Side-chain choices in a nanobody against an anti-sigma factor antagonist

The target is the anti-sigma factor antagonist from Spirochaetia.

Target sequence: MLDHKVRDGVLIVYLKGRLDVSIANEVEENLNDLIDNQGHKKVILNMQEVDYMSSSGFRACISTLRKLNSKEGALKISNIKPAVKRIFDVIELTSLFDICETEDEALKSF

Starting nanobody, numbered sequentially along its chain: EVQVVESGGGLVQPGGSLRLSCAASGFSLSDGPNVIGWYRQAPGNQHERVAIIFSDGVTSYPDSVKGRFTISRDNAKNTGYLQMNSLKSEDTAVYYCATIDLRDDEVAKVYWGQGTQVTVSS

Computed backbone of the complex, before any changes:
Amino acid sequence: MLDHKVRDGVLIVYLKGRLDVSIANEVEENLNDLIDNQGHKKVILNMQEVDYMSSSGFRACISTLRKLNSKEGALKISNIKPAVKRIFDVIELTSLFDICETEDEALKSF
Amino acid sequence: EVQVVESGGGLVQPGGSLRLSCAASGFSLSDGPNVIGWYRQAPGNQHERVAIIFSDGVTSYPDSVKGRFTISRDNAKNTGYLQMNSLKSEDTAVYYCATIDLRDDEVAKVYWGQGTQVTVSS
């Protein structure tokens, strides 16, 4: 179960630890439930406690972005630690995602 | 070598329309998952994403262009398009196409075009 809350109609999900293959799959499954079955369309992934992200973690984020876009929703990513941010930059995926410094910034940008 | 080339920019009056093209070569838009994106940059500003389209046709637009801009793709012609209607002076920018190759499980590869100037002015 993902740690999450709702603020001003926006689902905020708190990812933690190392997003390897098995964790990334669980994250994606729980996000699908929150989006498909509970109807959330505006989502922030808060990554303040994420220390590492594998290729599977990035694909889970891309899958979630596509799903939200198909429902006229939006995905934002906030609070990325510098080491993980550099990985995003190296693989050039920042061109796909709305990345914000803080959760509050992300929330206000909806 | 992979290349992305934009065309269709120019000078247009407010309220007018332009259609931009994004021709890819050395990489097939029919071969696996990819994204085509259009971005713009006015002097002194950062790149702004103005449209994306996934391989399956899912699209996304920011509020600043929603309802006025339409992204599309023709995989058989290896080309993406941006139809820009109801243009405003604030749409003046260099427009860049990017293709994002997602076929590799480990890494996405992003290919940028050189840009095409769009100027909206009386």

Every structure and binding outcome described here is a computational prediction, not a measurement.

1. The first mutant combines S60L in CDR2 with D105N in CDR3. In the starting design, S60 rests against target N69, while D105 holds target R59 through a salt bridge and a backbone hydrogen bond. The pair is predicted to impair binding. The nanobody settles into a different pose, with L60 on target I62 and N105 on target Y52. Removing the charge that paired with R59 may contribute, but the two mutations cannot be judged separately.

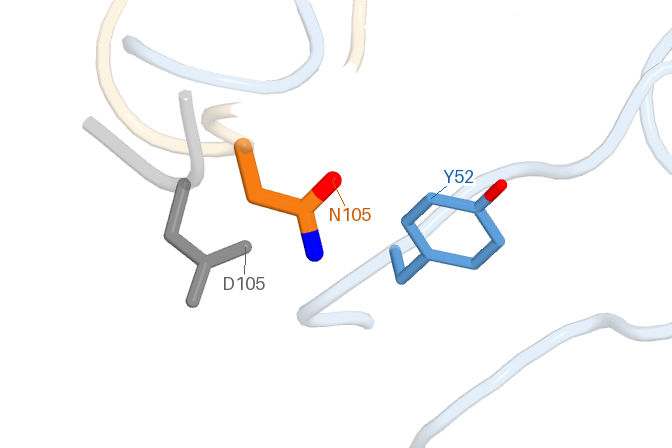
D105N near target Y52, with the old binder laid onto the new pose; close-ups show the old side chain in gray, the new one in orange and target residues in blue. Each close-up shows one of several predicted models, with close polar atoms joined by dashes; a bond that most other predictions lack is treated as absent in the text.

2. Again from the starting design, I52T is paired with D105G. Binder I52 only grazes target N69, whereas D105 is the charge partner of target R59. The calculation disfavors this mutant. It yields no reliable pose, so there are no new contacts to read. Glycine removes the carboxylate and makes a loop more flexible, either of which could weaken the hold on R59, and the threonine may add a cost of its own.

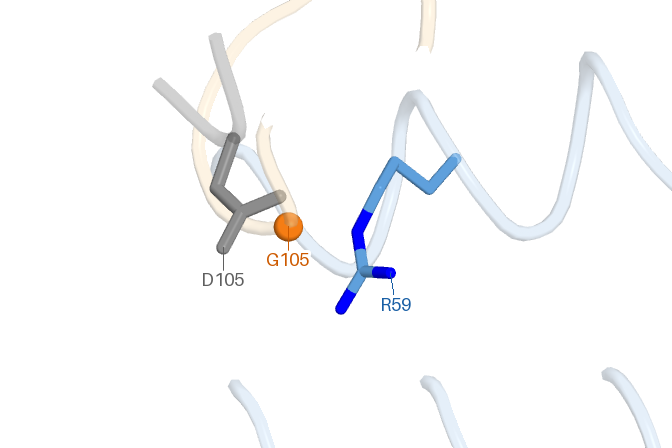
D105G, shown with target R59.

3. D56Y puts an aromatic ring in place of the CDR2 aspartate that forms a salt bridge with target R66. The mutant is predicted to bind far worse than the starting design, and its placement on the target is uncertain. Tyrosine is neutral and much larger than aspartate, so lost charge pairing and crowding beside the target helix are both plausible causes.

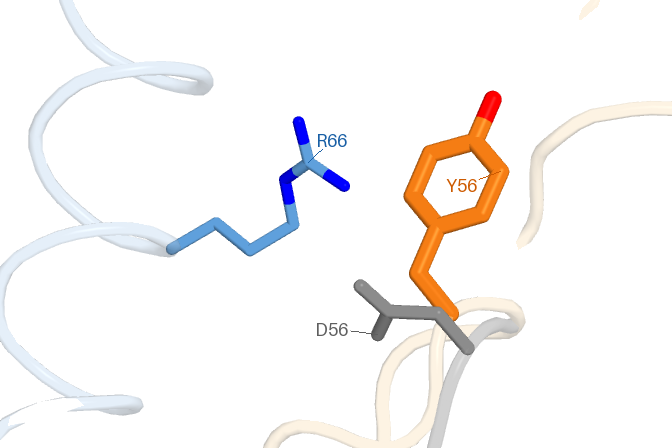
D56Y beside target R66, with the mutant laid onto the earlier design's pose.

4. F54D changes a CDR2 phenylalanine whose ring lies against target L65 and R66. This mutation is predicted to be very harmful, and no dependable model of the complex emerges. A nearby arginine does not always call for an acid: its side chain has a long nonpolar stem that offers a packing surface, as leucine does. Aspartate probably cannot cover that surface as the ring does.

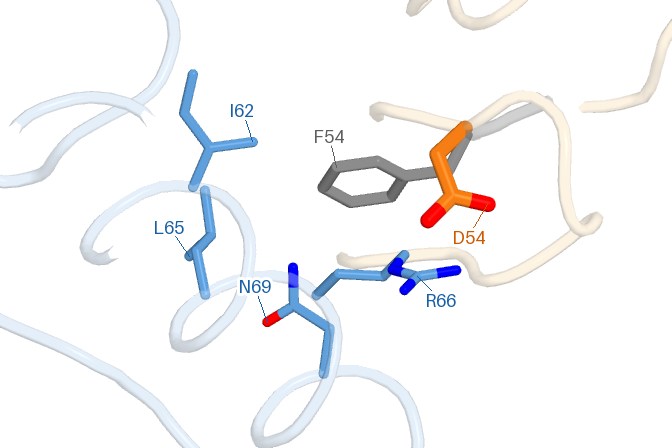
F54D among target I62, L65, R66 and N69, with the mutant placed in the earlier pose.

5. L102R and E106D both alter CDR3. L102 sets its side chain against target I62 and hydrogen bonds through its backbone to target R59, while E106 makes only marginal contact with target S55. The result is far inferior by the score, with no trustworthy pose. A likely reason is that arginine gives up a hydrophobic contact and brings positive charge close to R59, although the shorter acid at 106 could also matter.

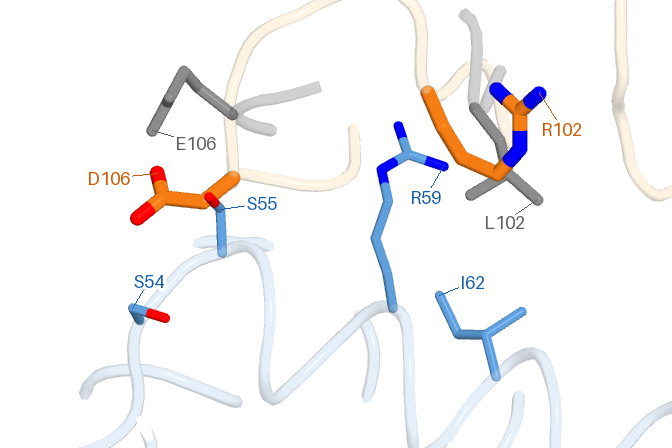
L102R and E106D with target S54, S55, R59 and I62, overlaid on the earlier pose.

6. The next mutant carries F54E and D104Q. F54 covers target L65 and R66, and D104 uses its backbone to hydrogen bond with target R59. The calculation strongly disfavors the combination and cannot place it with confidence. Glutamine can in principle make the same backbone bond, so suspicion falls on the loss of the ring, in keeping with F54D. An effect of D104Q is not excluded.

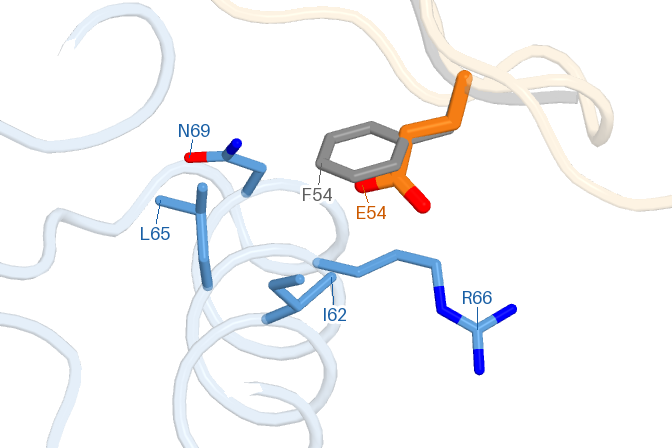
F54E with target I62, L65, R66 and N69, superimposed on the earlier pose.

7. V58T exchanges one methyl group for a hydroxyl in CDR2, where the valine nestles against target R66, N69 and S70. Predicted binding is far worse than for the starting design, and the binding geometry is unresolved. Threonine has nearly the shape of valine, which points to polarity as the cause. A partly buried hydroxyl may lose its bonds to water without finding a replacement, even among polar target residues.

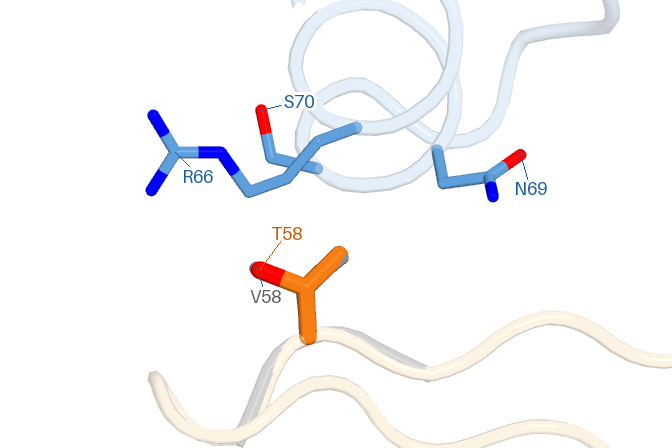
V58T against target R66, N69 and S70, with the mutant set in the earlier pose.

8. F54L and L102A make two hydrophobic side chains smaller while keeping them nonpolar. F54 contacts target L65 and R66; L102 contacts target I62 and bonds through its backbone to target R59. Together the mutations are predicted to impair binding severely, leaving no convincing pose. Nonpolar character alone seems insufficient, and one or both positions probably need their full size to reach the target helix.

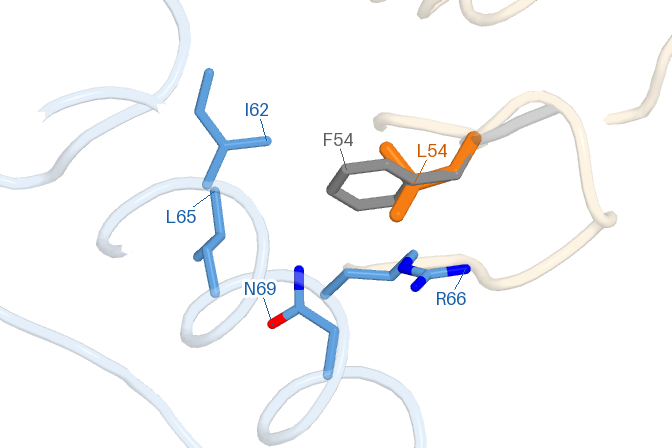
F54L with target I62, L65, R66 and N69, drawn in the earlier design's pose.

9. S60D and D104N add a negative charge to CDR2 and remove one from CDR3. S60 touches target N69, and the backbone of D104 bonds to target R59. This mutant is far inferior to the starting design by the score, and its contacts cannot be assigned reliably. A carboxylate may be poorly accommodated beside N69, or CDR3 may lose some attraction to R59.

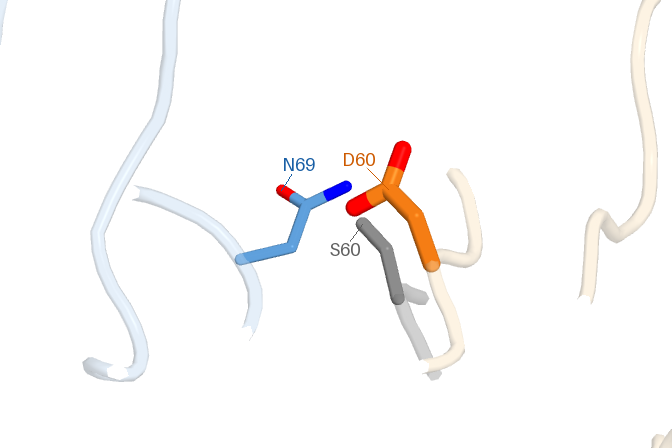
S60D, shown with target N69.

10. F54Q comes with S60T, replacing the ring that lies on target L65 and R66 and adding a methyl group next to target N69. The pair is predicted to be very harmful and gives no well-defined complex, so the starting design remains the best design so far. Aspartate, glutamate, leucine and glutamine at 54 all occur in strongly disfavored mutants. That pattern suggests a need for a broad aromatic face, though only F54D tests the position alone.

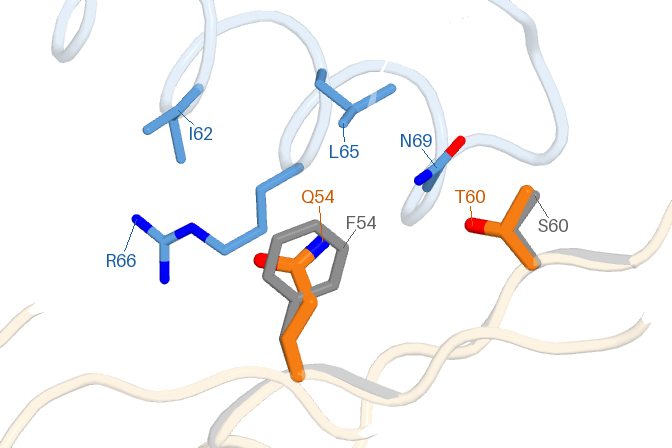
F54Q and S60T with target I62, L65, R66 and N69, laid onto the earlier pose.

11. V35I adds one carbon to a CDR1 valine that just brushes target L96. The mutant is predicted to bind far better and becomes the best design so far, so V35I is carried forward. I35 now packs against L96. Isoleucine keeps the branching and nonpolar character of valine while reaching farther, and it probably closes a small gap at the interface. As the only mutation, it can take the credit.

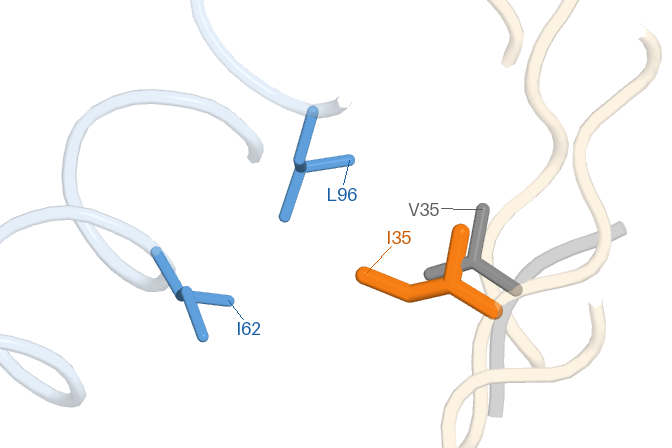
V35I, shown with target I62 and L96.

12. I52T and S60Y are made in the V35I design, where binder I52 lies against target L96 and S60 against target N69. The calculation strongly disfavors them relative to that design and finds no credible pose. Threonine would thin the hydrophobic cover over L96, and tyrosine may be too large for the space that serine occupies. Both mutants containing I52T are disfavored, but each has a second mutation that could be responsible.

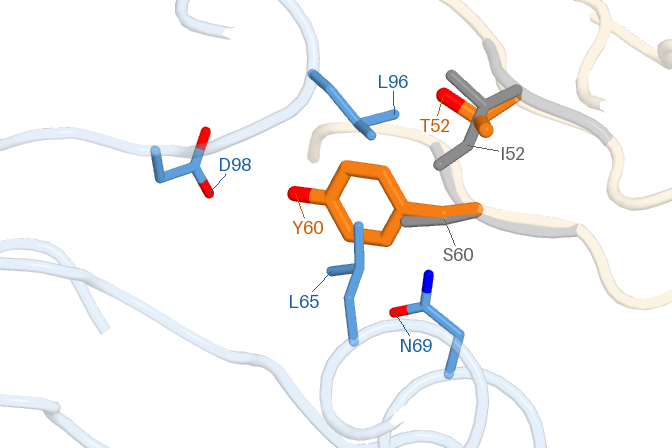
S60Y and I52T with target L65, N69, L96 and D98, overlaid on the earlier pose.

13. D56E keeps the negative charge and lengthens the side chain by one methylene group. In the best design so far, D56 both leans on target R66 and forms a salt bridge with it. The mutation is predicted to impair binding greatly. E56 retains both interactions, but binder V58 loses its packing against R66. The longer acid may hold the arginine in a position less suited to its other partners. Taken with D56Y, this suggests that length matters here, and that keeping a salt bridge is not enough.

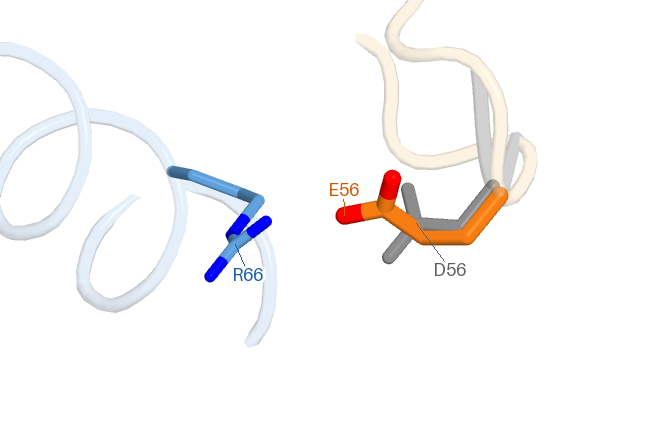
D56E, shown with target R66.

14. T59E in CDR2 and A108I in CDR3 are introduced into the V35I design. Binder T59 scarcely reaches target N69, and A108 sits against target L93. The mutant is far superior by the score and becomes the best design so far, with both mutations carried forward. E59 still only skims N69, whereas I108 contacts target R59, I91 and L93. Elsewhere, binder R49 gains packing on target L96 and the backbone of V107 gains a hydrogen bond to target R59, while E106 loses a side-chain hydrogen bond to target S55. Filling a largely nonpolar hollow with isoleucine is the likeliest explanation, but neither mutation is tested alone.

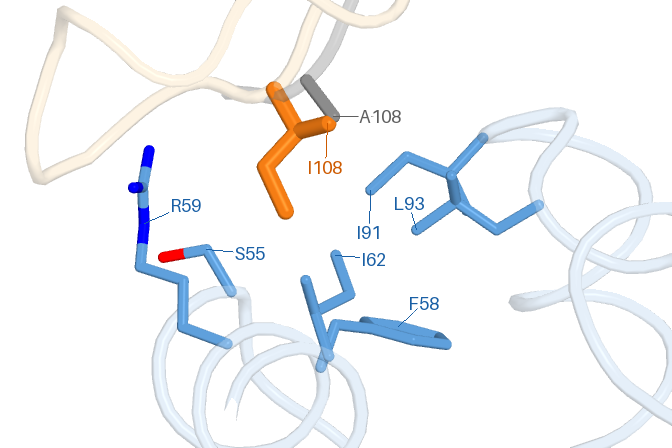
A108I among target S55, F58, R59, I62, I91 and L93.

15. I52Y and I100W replace two isoleucines with aromatic residues. I52 in CDR2 touches target L96, and I100 in CDR3 touches target L93 and L96. The mutant is predicted to bind worse than the best design so far and is not kept. Y52 meets target L65 and L96 and hydrogen bonds to target N69, while W100 lies on target S95 and L96 and no longer on L93. Binder Y39 gains a hydrogen bond to the backbone of S95, and the backbone of D105 gains one to target S55. However, binder R49 loses both its packing and its hydrogen bond with L96, and S60 loses its packing on N69. The larger rings seem to make new contacts at the expense of better-fitting ones.

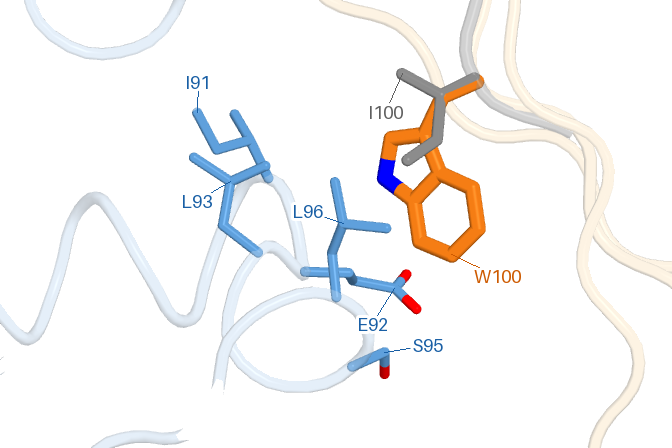
I100W with target I91, E92, L93, S95 and L96.

16. D105Y and E106Y replace adjacent acids in CDR3. In the best design so far, their backbones hydrogen bond to target R59 and S55, respectively. The calculation strongly disfavors this mutant and leaves its pose in doubt. Backbone contacts alone do not explain the result, since tyrosine has the same backbone groups. Two bulky rings may reshape the loop, or the loss of two negative charges may reduce its attraction to R59.

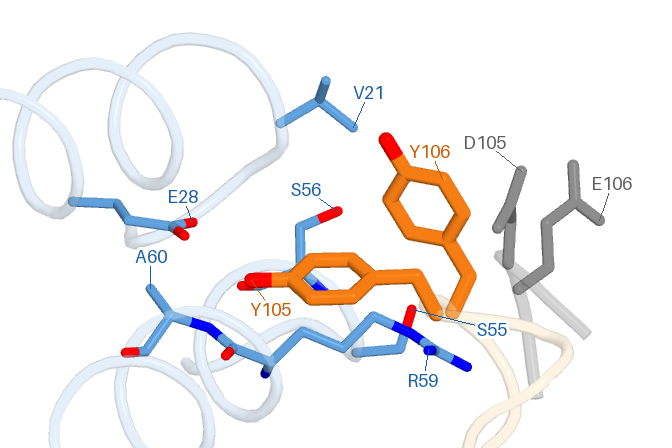
D105Y and E106Y with target V21, E28, S55, S56, R59 and A60, laid onto the earlier pose.

The best design overall carries V35I, T59E and A108I. It is predicted to bind far better than the starting design, and its interface is modelled with confidence.

Final sequence: EVQVVESGGGLVQPGGSLRLSCAASGFSLSDGPNIIGWYRQAPGNQHERVAIIFSDGVESYPDSVKGRFTISRDNAKNTGYLQMNSLKSEDTAVYYCATIDLRDDEVIKVYWGQGTQVTVSS

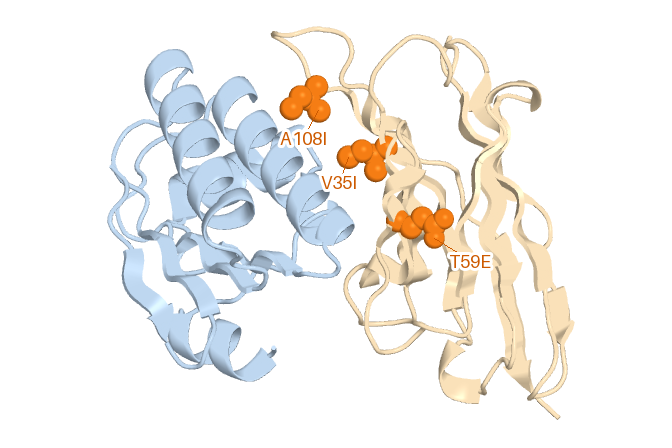
The whole final complex, with the target in pale blue, the binder in pale orange and the side chains that differ from the start as orange spheres.

Against this target, the predictions favor branched aliphatic side chains over the hydrophobic patch formed by target I91, L93 and L96. Isoleucines at binder positions 35, 52, 100 and 108 cover it, with the clearest evidence for I35. Around its edge, binder Y39 meets target S95, binder R49 bonds to the backbone of target S95 and L96 and pairs with D98, and binder V110 and W112 contact target E92. These edge positions are not varied, so their preferences remain open.

Along the target helix bearing L65, R66, N69 and S70, the predictions favor a binder with phenylalanine at 54, the short acid aspartate at 56, nonpolar valine at 58 and a small serine at 60. In CDR3 they favor leucine at 102 against target I62, within an acidic loop whose backbone bonds to target R59 and S55.

The calculation disfavors an acid at binder position 54, a longer side chain at 56 and a hydroxyl at 58. On the less direct evidence of paired mutations, it also argues against replacing S60 or L102, neutralizing the CDR3 acids, and placing large aromatic rings at 52 and 100 together.